Nanobody mutations against a MurR/RpiR family regulator from Streptococcus uberis

The nanobody covers a patch of this transcriptional regulator where two helices flank a loop. One helix offers a phenylalanine beside an arginine and a glutamate, the loop exposes nonpolar side chains, and the other helix presents two neighbouring lysines. All structures and changes in binding described here are computed, and none has been measured.

Target: MLIKEELETYPFSPAEAVTVAFILREVEVLENLSIQAIAKKTYTQPSTLVRIAKKLGFKGWVDFKKAYLAEHDYLTRSFTKVDSNIPFSALDNPMSIAKKNWYFRKGYNR

Starting nanobody: DVQLQASGGGSVQAGGSLRLSCVASQNLGGLFLLGWYRQVPGSQRERVALIDEDFIDYAGSVEGRFTISRDNAKNSIYLQMNNLKPEDSAVYYCRASGAREYWGQGTQVTVSS

Predicted starting complex, target first:
């Protein structure tokens, strides 16, 4: 399951939902924002962002942010830069990448 | 709700300059992640420049040539585009974030060789 899909489907609290909506909407600028900046823009605390990350199985916000941004970059490359003449490959499959990230988050080695 | 109106596009020869303006229908203090995006037909809209209290960011292809600024008194942001190149030709959109995402109407920039 993609991290984006987990953010959309996980039963977050109403207080967390505002922050989750921001994370989904502003993915392309998250690399420029500290946890404190995101908390300020969403009227919450950095601990809320850590809790969201942990609910999805990440060690904390830094681990979540890195994986989420990597998934977004992969999906963007796969759908915007794909020429009609370039075949889809298993290495470009977003489900394969998301599955690897899922195993890592659950503490599975390999 | 919040309306953004972009202007200042036009045709210019390579090496020329243009200044884009974006006027918001409300005070900028309730908005954040203000910026400019551009789109060439058949491509995805790409980020050009952002101005925020936490950072200013430019796309690598425009850094050193473009300058974003804001004027809170006029509820406006600007994009000064210097040393324009043909690859800068696109429809330019202003964007702001707040209660939701807001987009202005596009303004065409055309740079000829």
């Amino acid at each position: 399951m993609l991290i984006k899909e987990e953010l959309e489907t996980y039963p977050f609290s109403p207080a967390e939902a505002v922050t989750v909506a921001f994370i989904l909407r502003e993915v392309e600028v998250l690399e420029n924002l500290s946890i404190q900046a995101i908390a300020k823009k969403t009227y919450t605390q950095p601990s809320t962002l850590v809790r969201i990350a942990k609910k999805l199985g990440f060690k904390g916000w830094v681990d979540f942010k890195k994986a989420y941004l990597a998934e977004h970059d992969y999906l963007t490359r796969s759908f915007t830069k794909v020429d009609s003449n370039i075949p889809f490959s298993a290495l470009d499959n977003p489900m394969s990448i998301a599955k690897k990230n899922w195993y890592f988050r659950k503490g599975y080695n390999r | 709700d919040v309306q953004l109106q972009a202007s200042g596009g036009g045709s210019v020869q390579a090496g020329g300059s243009l200044r884009l303006s974006c006027v918001a229908s409300q005070n900028l203090g309730g908005l954040f992640l203000l910026g400019w995006y551009r789109q060439v037909p058949g491509s995805q809209r790409e980020r050009v420049a952002l101005i925020d209290e936490d950072f200013i960011d430019y796309a690598g292809s425009v850094e050193g040539r473009f300058t974003i600024s804001r004027d809170n008194a006029k509820n406006s942001i600007y994009l000064q585009m210097n040393n324009l190149k043909p690859e800068d030709s696109a429809v330019y959109y202003c964007r702001a974030s707040g209660a939701r995402e807001y987009w202005g109407q596009g303004t065409q920039v055309t740079v000829s060789s």

Numbering runs sequentially along each chain, without an antibody scheme. At the start, the binder's CDR1 rests F32 and L33 against target F22 and K41, with binder L33 also reaching E26 and V29. In CDR2, three acids face the lysines: E53 pairs with target K40, while D52 and D54 pair with K41. Binder L50 lies against target V29, and F55 against target N32 and L33. In CDR3, R95 forms a salt bridge with target E26, S97 hydrogen-bonds to R25 and E26, and the G98 backbone bonds to R25. All mutations are in the binder, and each variant is built on and compared with the best design so far.

The first variant combines F55E and R95L, and predicted affinity falls sharply. No reliable pose emerges, so only the old contacts can guide an explanation. Glutamate puts a charge where the ring lay against target N32 and L33, and leucine cannot keep the salt bridge to E26. Either could be responsible.

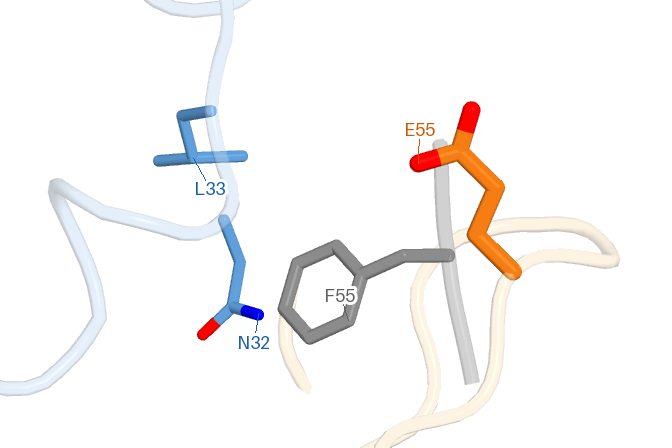
F55E overlaid on the earlier pose near target N32 and L33, with the old side chain gray, the new one orange and target residues blue. Throughout, dashed lines are the polar contacts of just the one model drawn; the text follows the consensus of the predictions, so the two can differ.

F55I with G98S also scores far below the starting design and yields no dependable pose. Isoleucine stays nonpolar but lacks the flat ring that covered target N32 and L33. Serine may restrict the backbone that bonded to target R25, since glycine can adopt angles other residues disfavor.

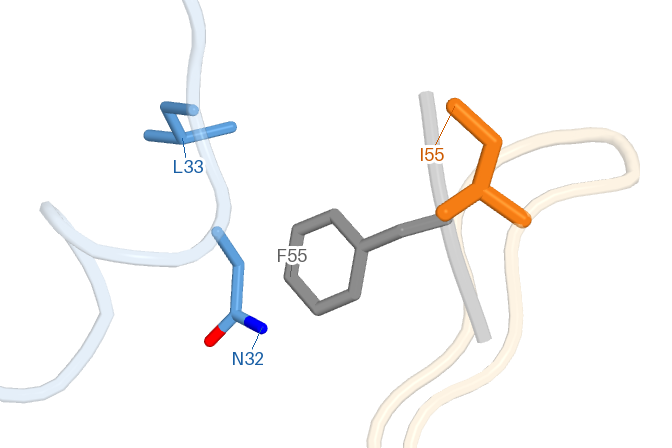
F55I overlaid on the earlier pose near target N32 and L33.

With S97N and G98V, predicted affinity drops steeply, and the binder's placement is uncertain. Both original residues bonded to target R25, and S97 to E26 as well. Larger side chains may crowd this close approach, even though asparagine can still form hydrogen bonds.

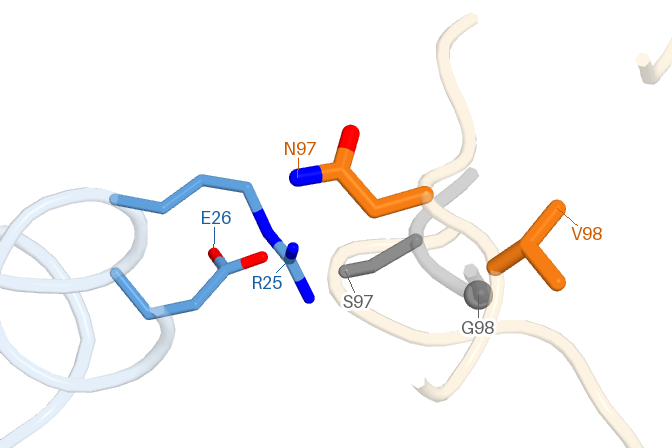
S97N and G98V overlaid on the earlier pose beside target R25 and E26.

F32T, E53D and R95W together score far below the start, again without a trustworthy pose. Threonine removes the ring from target F22 and K41, aspartate shortens the acid facing K40, and tryptophan replaces the charged partner of E26 with bulk. Their effects cannot be separated here.

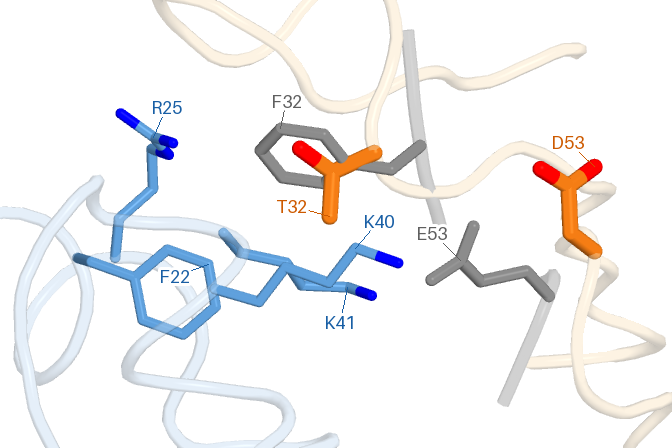
F32T and E53D overlaid on the earlier pose near target F22, R25, K40 and K41.

G30S with F32S raises predicted affinity greatly, and both are carried forward. G30 had no stable contact, whereas S30 hydrogen-bonds to target K40 and uses its backbone to bond to K41. S32 only grazes K41, giving up the old packing on F22. The binder shifts: its L31 reaches target Y43, F55 gains V29, and A99 makes a backbone-to-backbone bond with K41. Meanwhile binder L33 leaves F22 and V29, and framework R47 loses its bond to the target E28 backbone. Removing the ring and adding a hydroxyl may together let the binder settle closer to the lysines.

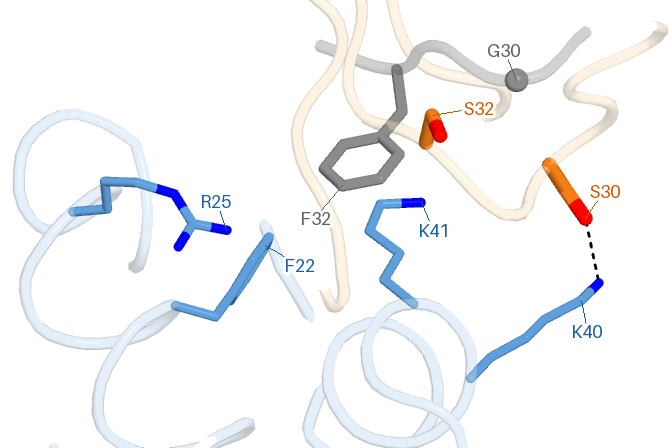
G30S and F32S with target F22, R25, K40 and K41.

After D57A and S97L, the design scores far below the best so far. L97 lies against target F22 instead of bonding to R25 and E26. The pose moves, and position 57, which had brushed V29, now meets target W102 and F104. Binder G98 loses its bond to R25, L31 leaves Y43 and L50 leaves V29. The contacts gained apparently do not make up for these.

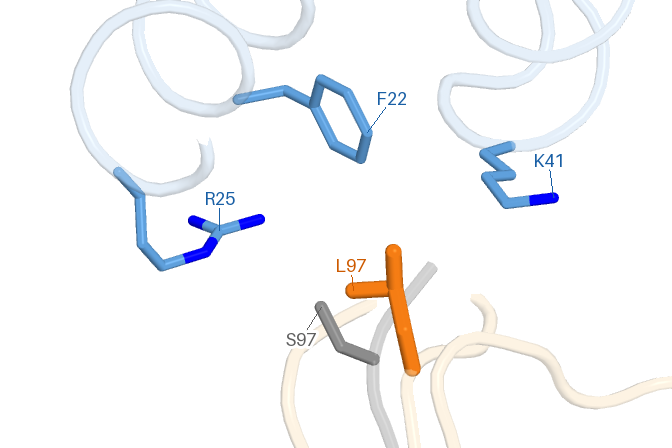
S97L near target F22, R25 and K41, with the old binder overlaid on the new pose.

L31H and D57L lift predicted affinity, and this pair is kept. H31 retains leucine's packing on target K40 and Y43 and adds a hydrogen bond to the K40 backbone. L57 settles against target V29, which aspartate had hardly reached, although binder F55 loses that contact. Both make chemical sense: histidine can pack and bond at once, and leucine suits a valine better than an acid does.

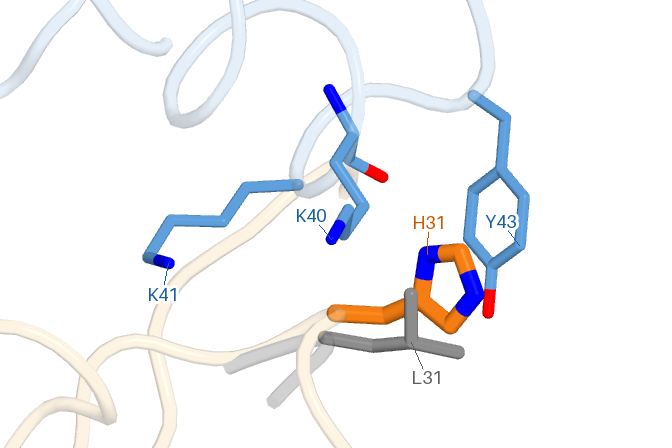
L31H with target K40, K41 and Y43.

The variant with G29V, E53D and I56T scores above the best design so far and replaces it. Positions 29 and 56 make no lasting target contact before or after. D53 keeps the salt bridge to target K40 with a shorter side chain, and binder S30 gains a backbone bond to K40. The loops may fit that lysine more closely, but the contacts do not single out a cause. Although E53D was also in an earlier variant that fell, it evidently can be accommodated in this setting.

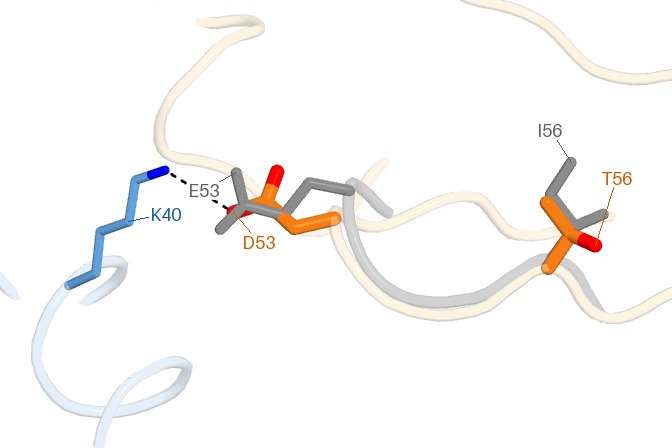
E53D and I56T with target K40.

Predicted affinity falls a long way with H31D, L57Y and G98V. D31 forms a salt bridge to target K40 but gives up histidine's packing on K40 and Y43. Y57 loses the light touch that leucine by now has on V29 and N32. V98 keeps the backbone bond to R25 and adds contact with K41, while the pose shifts and S30 loses its backbone bond to K40. An extra charge pair need not compensate for a disturbed fit.

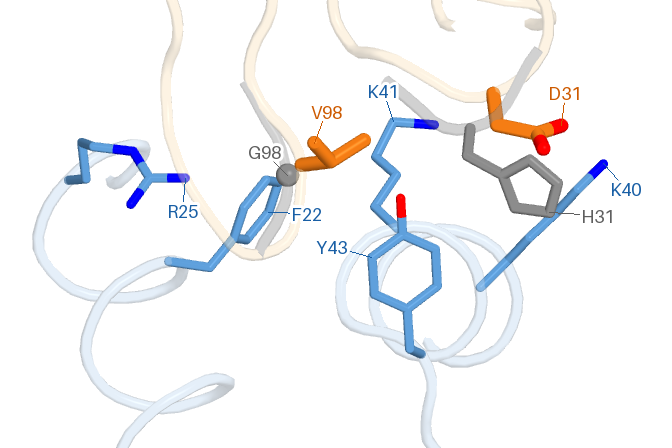
H31D and G98V with target F22, R25, K40, K41 and Y43.

S32Y and T56I leave predicted affinity about level, and neither is adopted. Tyrosine skims target K41 just as serine did, and position 56 still has no regular contact. Binder S30 and D53 lose their backbone bond and salt bridge to K40, so the contacts do not explain the unchanged result. It does suggest that position 32 need not stay small in this design.

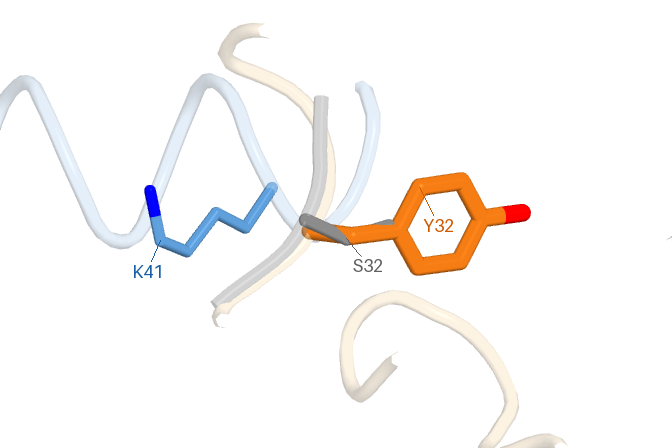
S32Y beside target K41.

F55Q plus S97D scores far below the best design so far, with no credible pose. Glutamine removes the aromatic face from target N32 and L33. Aspartate might attract target R25, but it would also sit near the like charge of E26, where serine could bond to both.

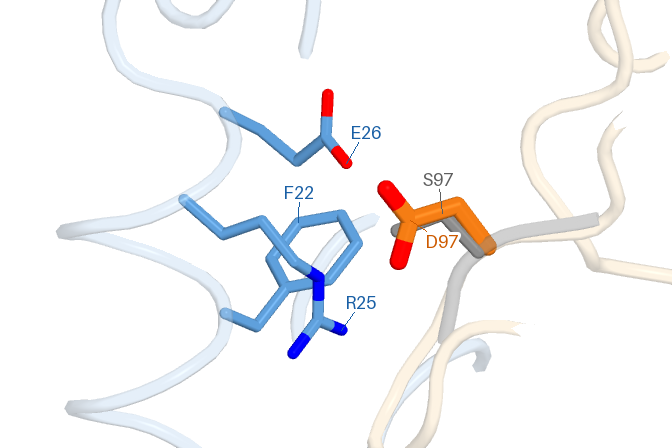
S97D overlaid on the earlier pose near target F22, R25 and E26.

D52E, A99S and R100Y bring a large fall in predicted affinity. The binder adopts a different pose, with E52 meeting target V62 and K65 instead of pairing with K41. S99 bonds through its backbone to K40, giving up alanine's contacts with K41 and Y43, and position 100 goes from brushing R25 to brushing K40. The new contacts probably reflect displacement more than useful chemistry.

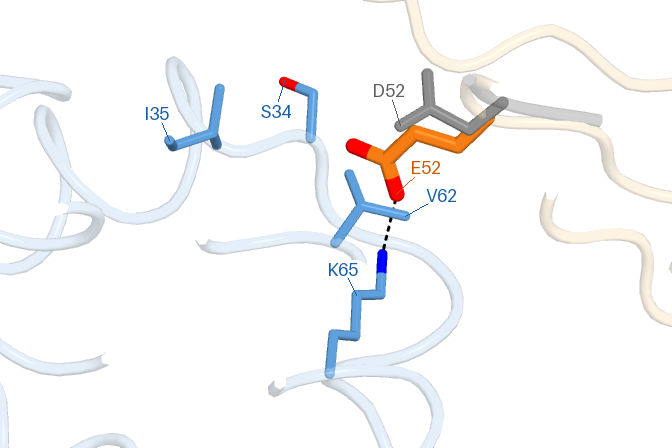
D52E near target S34, I35, V62 and K65, with the old binder overlaid on the new pose.

S97Y paired with E101Q lowers predicted affinity severely and leaves the pose unresolved. Glutamine removes a charge near target E26, which might have helped, although E101 also lay against the oppositely charged R25. Tyrosine is probably too large for serine's place between those two residues.

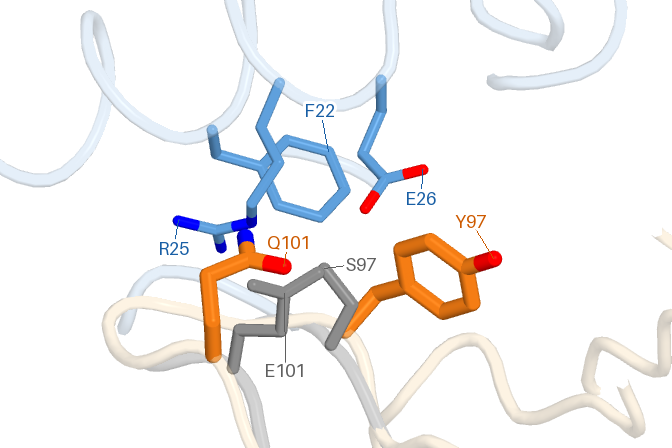
S97Y and E101Q overlaid on the earlier pose near target F22, R25 and E26.

Combined with L57V, S97Y again scores far below the best design so far, and no convincing pose appears. L57 had only slight contact with target V29 and N32. The shared tyrosine, replacing serine's bonds to R25 and E26, is the likelier cause in both variants, though it is never tested alone.

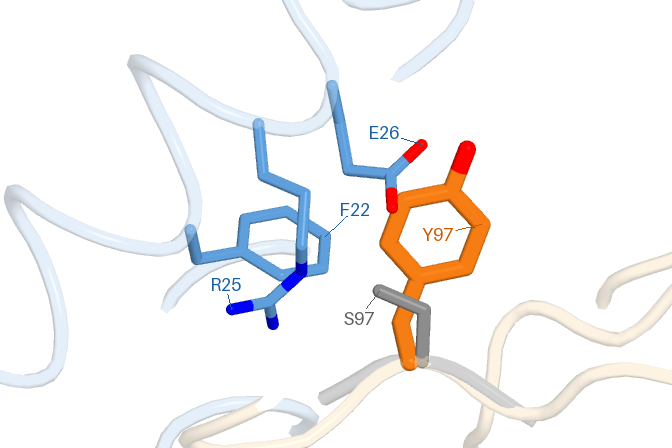
S97Y overlaid on the earlier pose beside target F22, R25 and E26.

With S30L and G98P, predicted affinity drops heavily. Proline keeps the backbone bond to target R25, and binder A99 adds another. The visible losses are across the interface: L30 no longer bonds to K40 or holds any contact, H31 leaves Y43, and D53 loses its salt bridge to K40. Losing serine may loosen that side, though proline could also act indirectly.

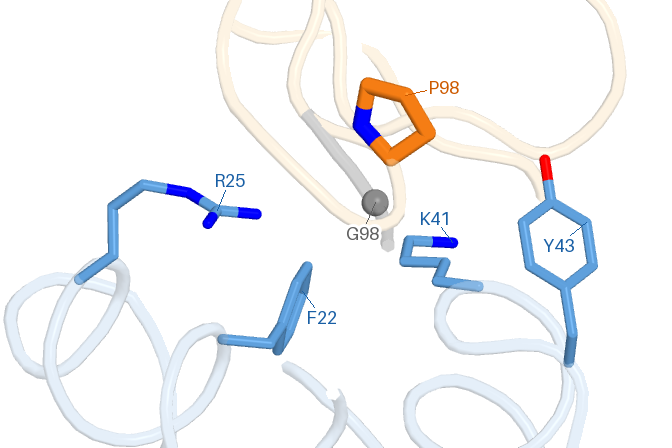
G98P with target F22, R25, K41 and Y43.

L33H, R100Y and E101A together score far below the best design so far. Binder H33 keeps target K41 but trades E26 for V29. Y100 still only grazes R25, and A101 still lies against it, now without a charge near E26. Elsewhere, binder S30 loses its bond to K40, L50 leaves V29 and A99 leaves Y43. A polar ring in the middle of the interface may unsettle its neighbours, but the loss could equally involve the two charges removed.

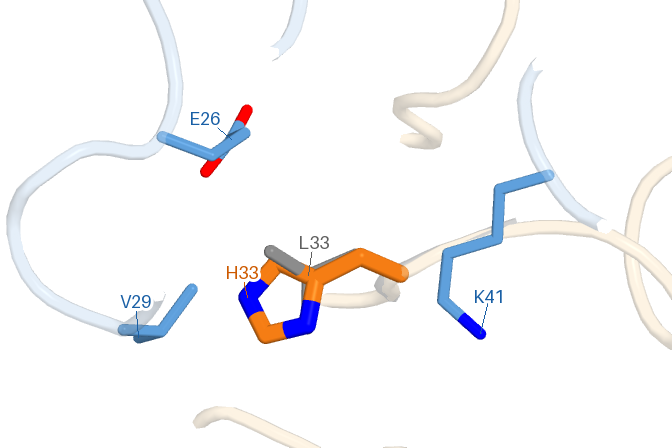
L33H near target E26, V29 and K41, with the old binder overlaid on the new pose.

The best design overall carries G29V, G30S, L31H, F32S, E53D, I56T and D57L. It scores far above the start, and its interface is predicted with confidence.

Final nanobody: DVQLQASGGGSVQAGGSLRLSCVASQNLVSHSLLGWYRQVPGSQRERVALIDDDFTLYAGSVEGRFTISRDNAKNSIYLQMNNLKPEDSAVYYCRASGAREYWGQGTQVTVSS

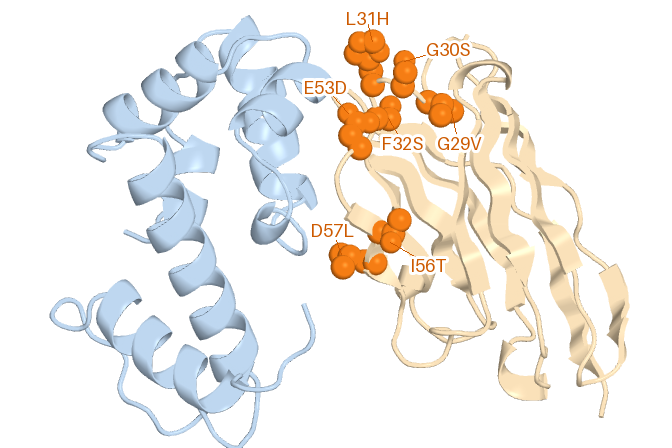
The final complex, with the target pale blue, the binder pale orange and side chains that differ from the start as orange spheres.

The predictions favor a binder that holds both ends of this patch. At target K40, K41 and Y43, they favor acids at binder positions 52 and 53, serine at 30, a residue such as histidine that can pack at 31, and A99 with its backbone against K41. At target R25 and E26, they favor the small polar S97, the flexible G98 and the positive R95. In between, they favor leucines at binder 33 and 50 and an aromatic ring at 55 over target N32 and L33. Binder positions 32 and 56 appear more tolerant. Because mutations always came in groups, each preference is an inference. The changes to avoid are bulk or charge at 97, replacing G98, removing the ring at 55 or the charge at 95, and giving up the packing on target Y43, all of which accompany large predicted losses.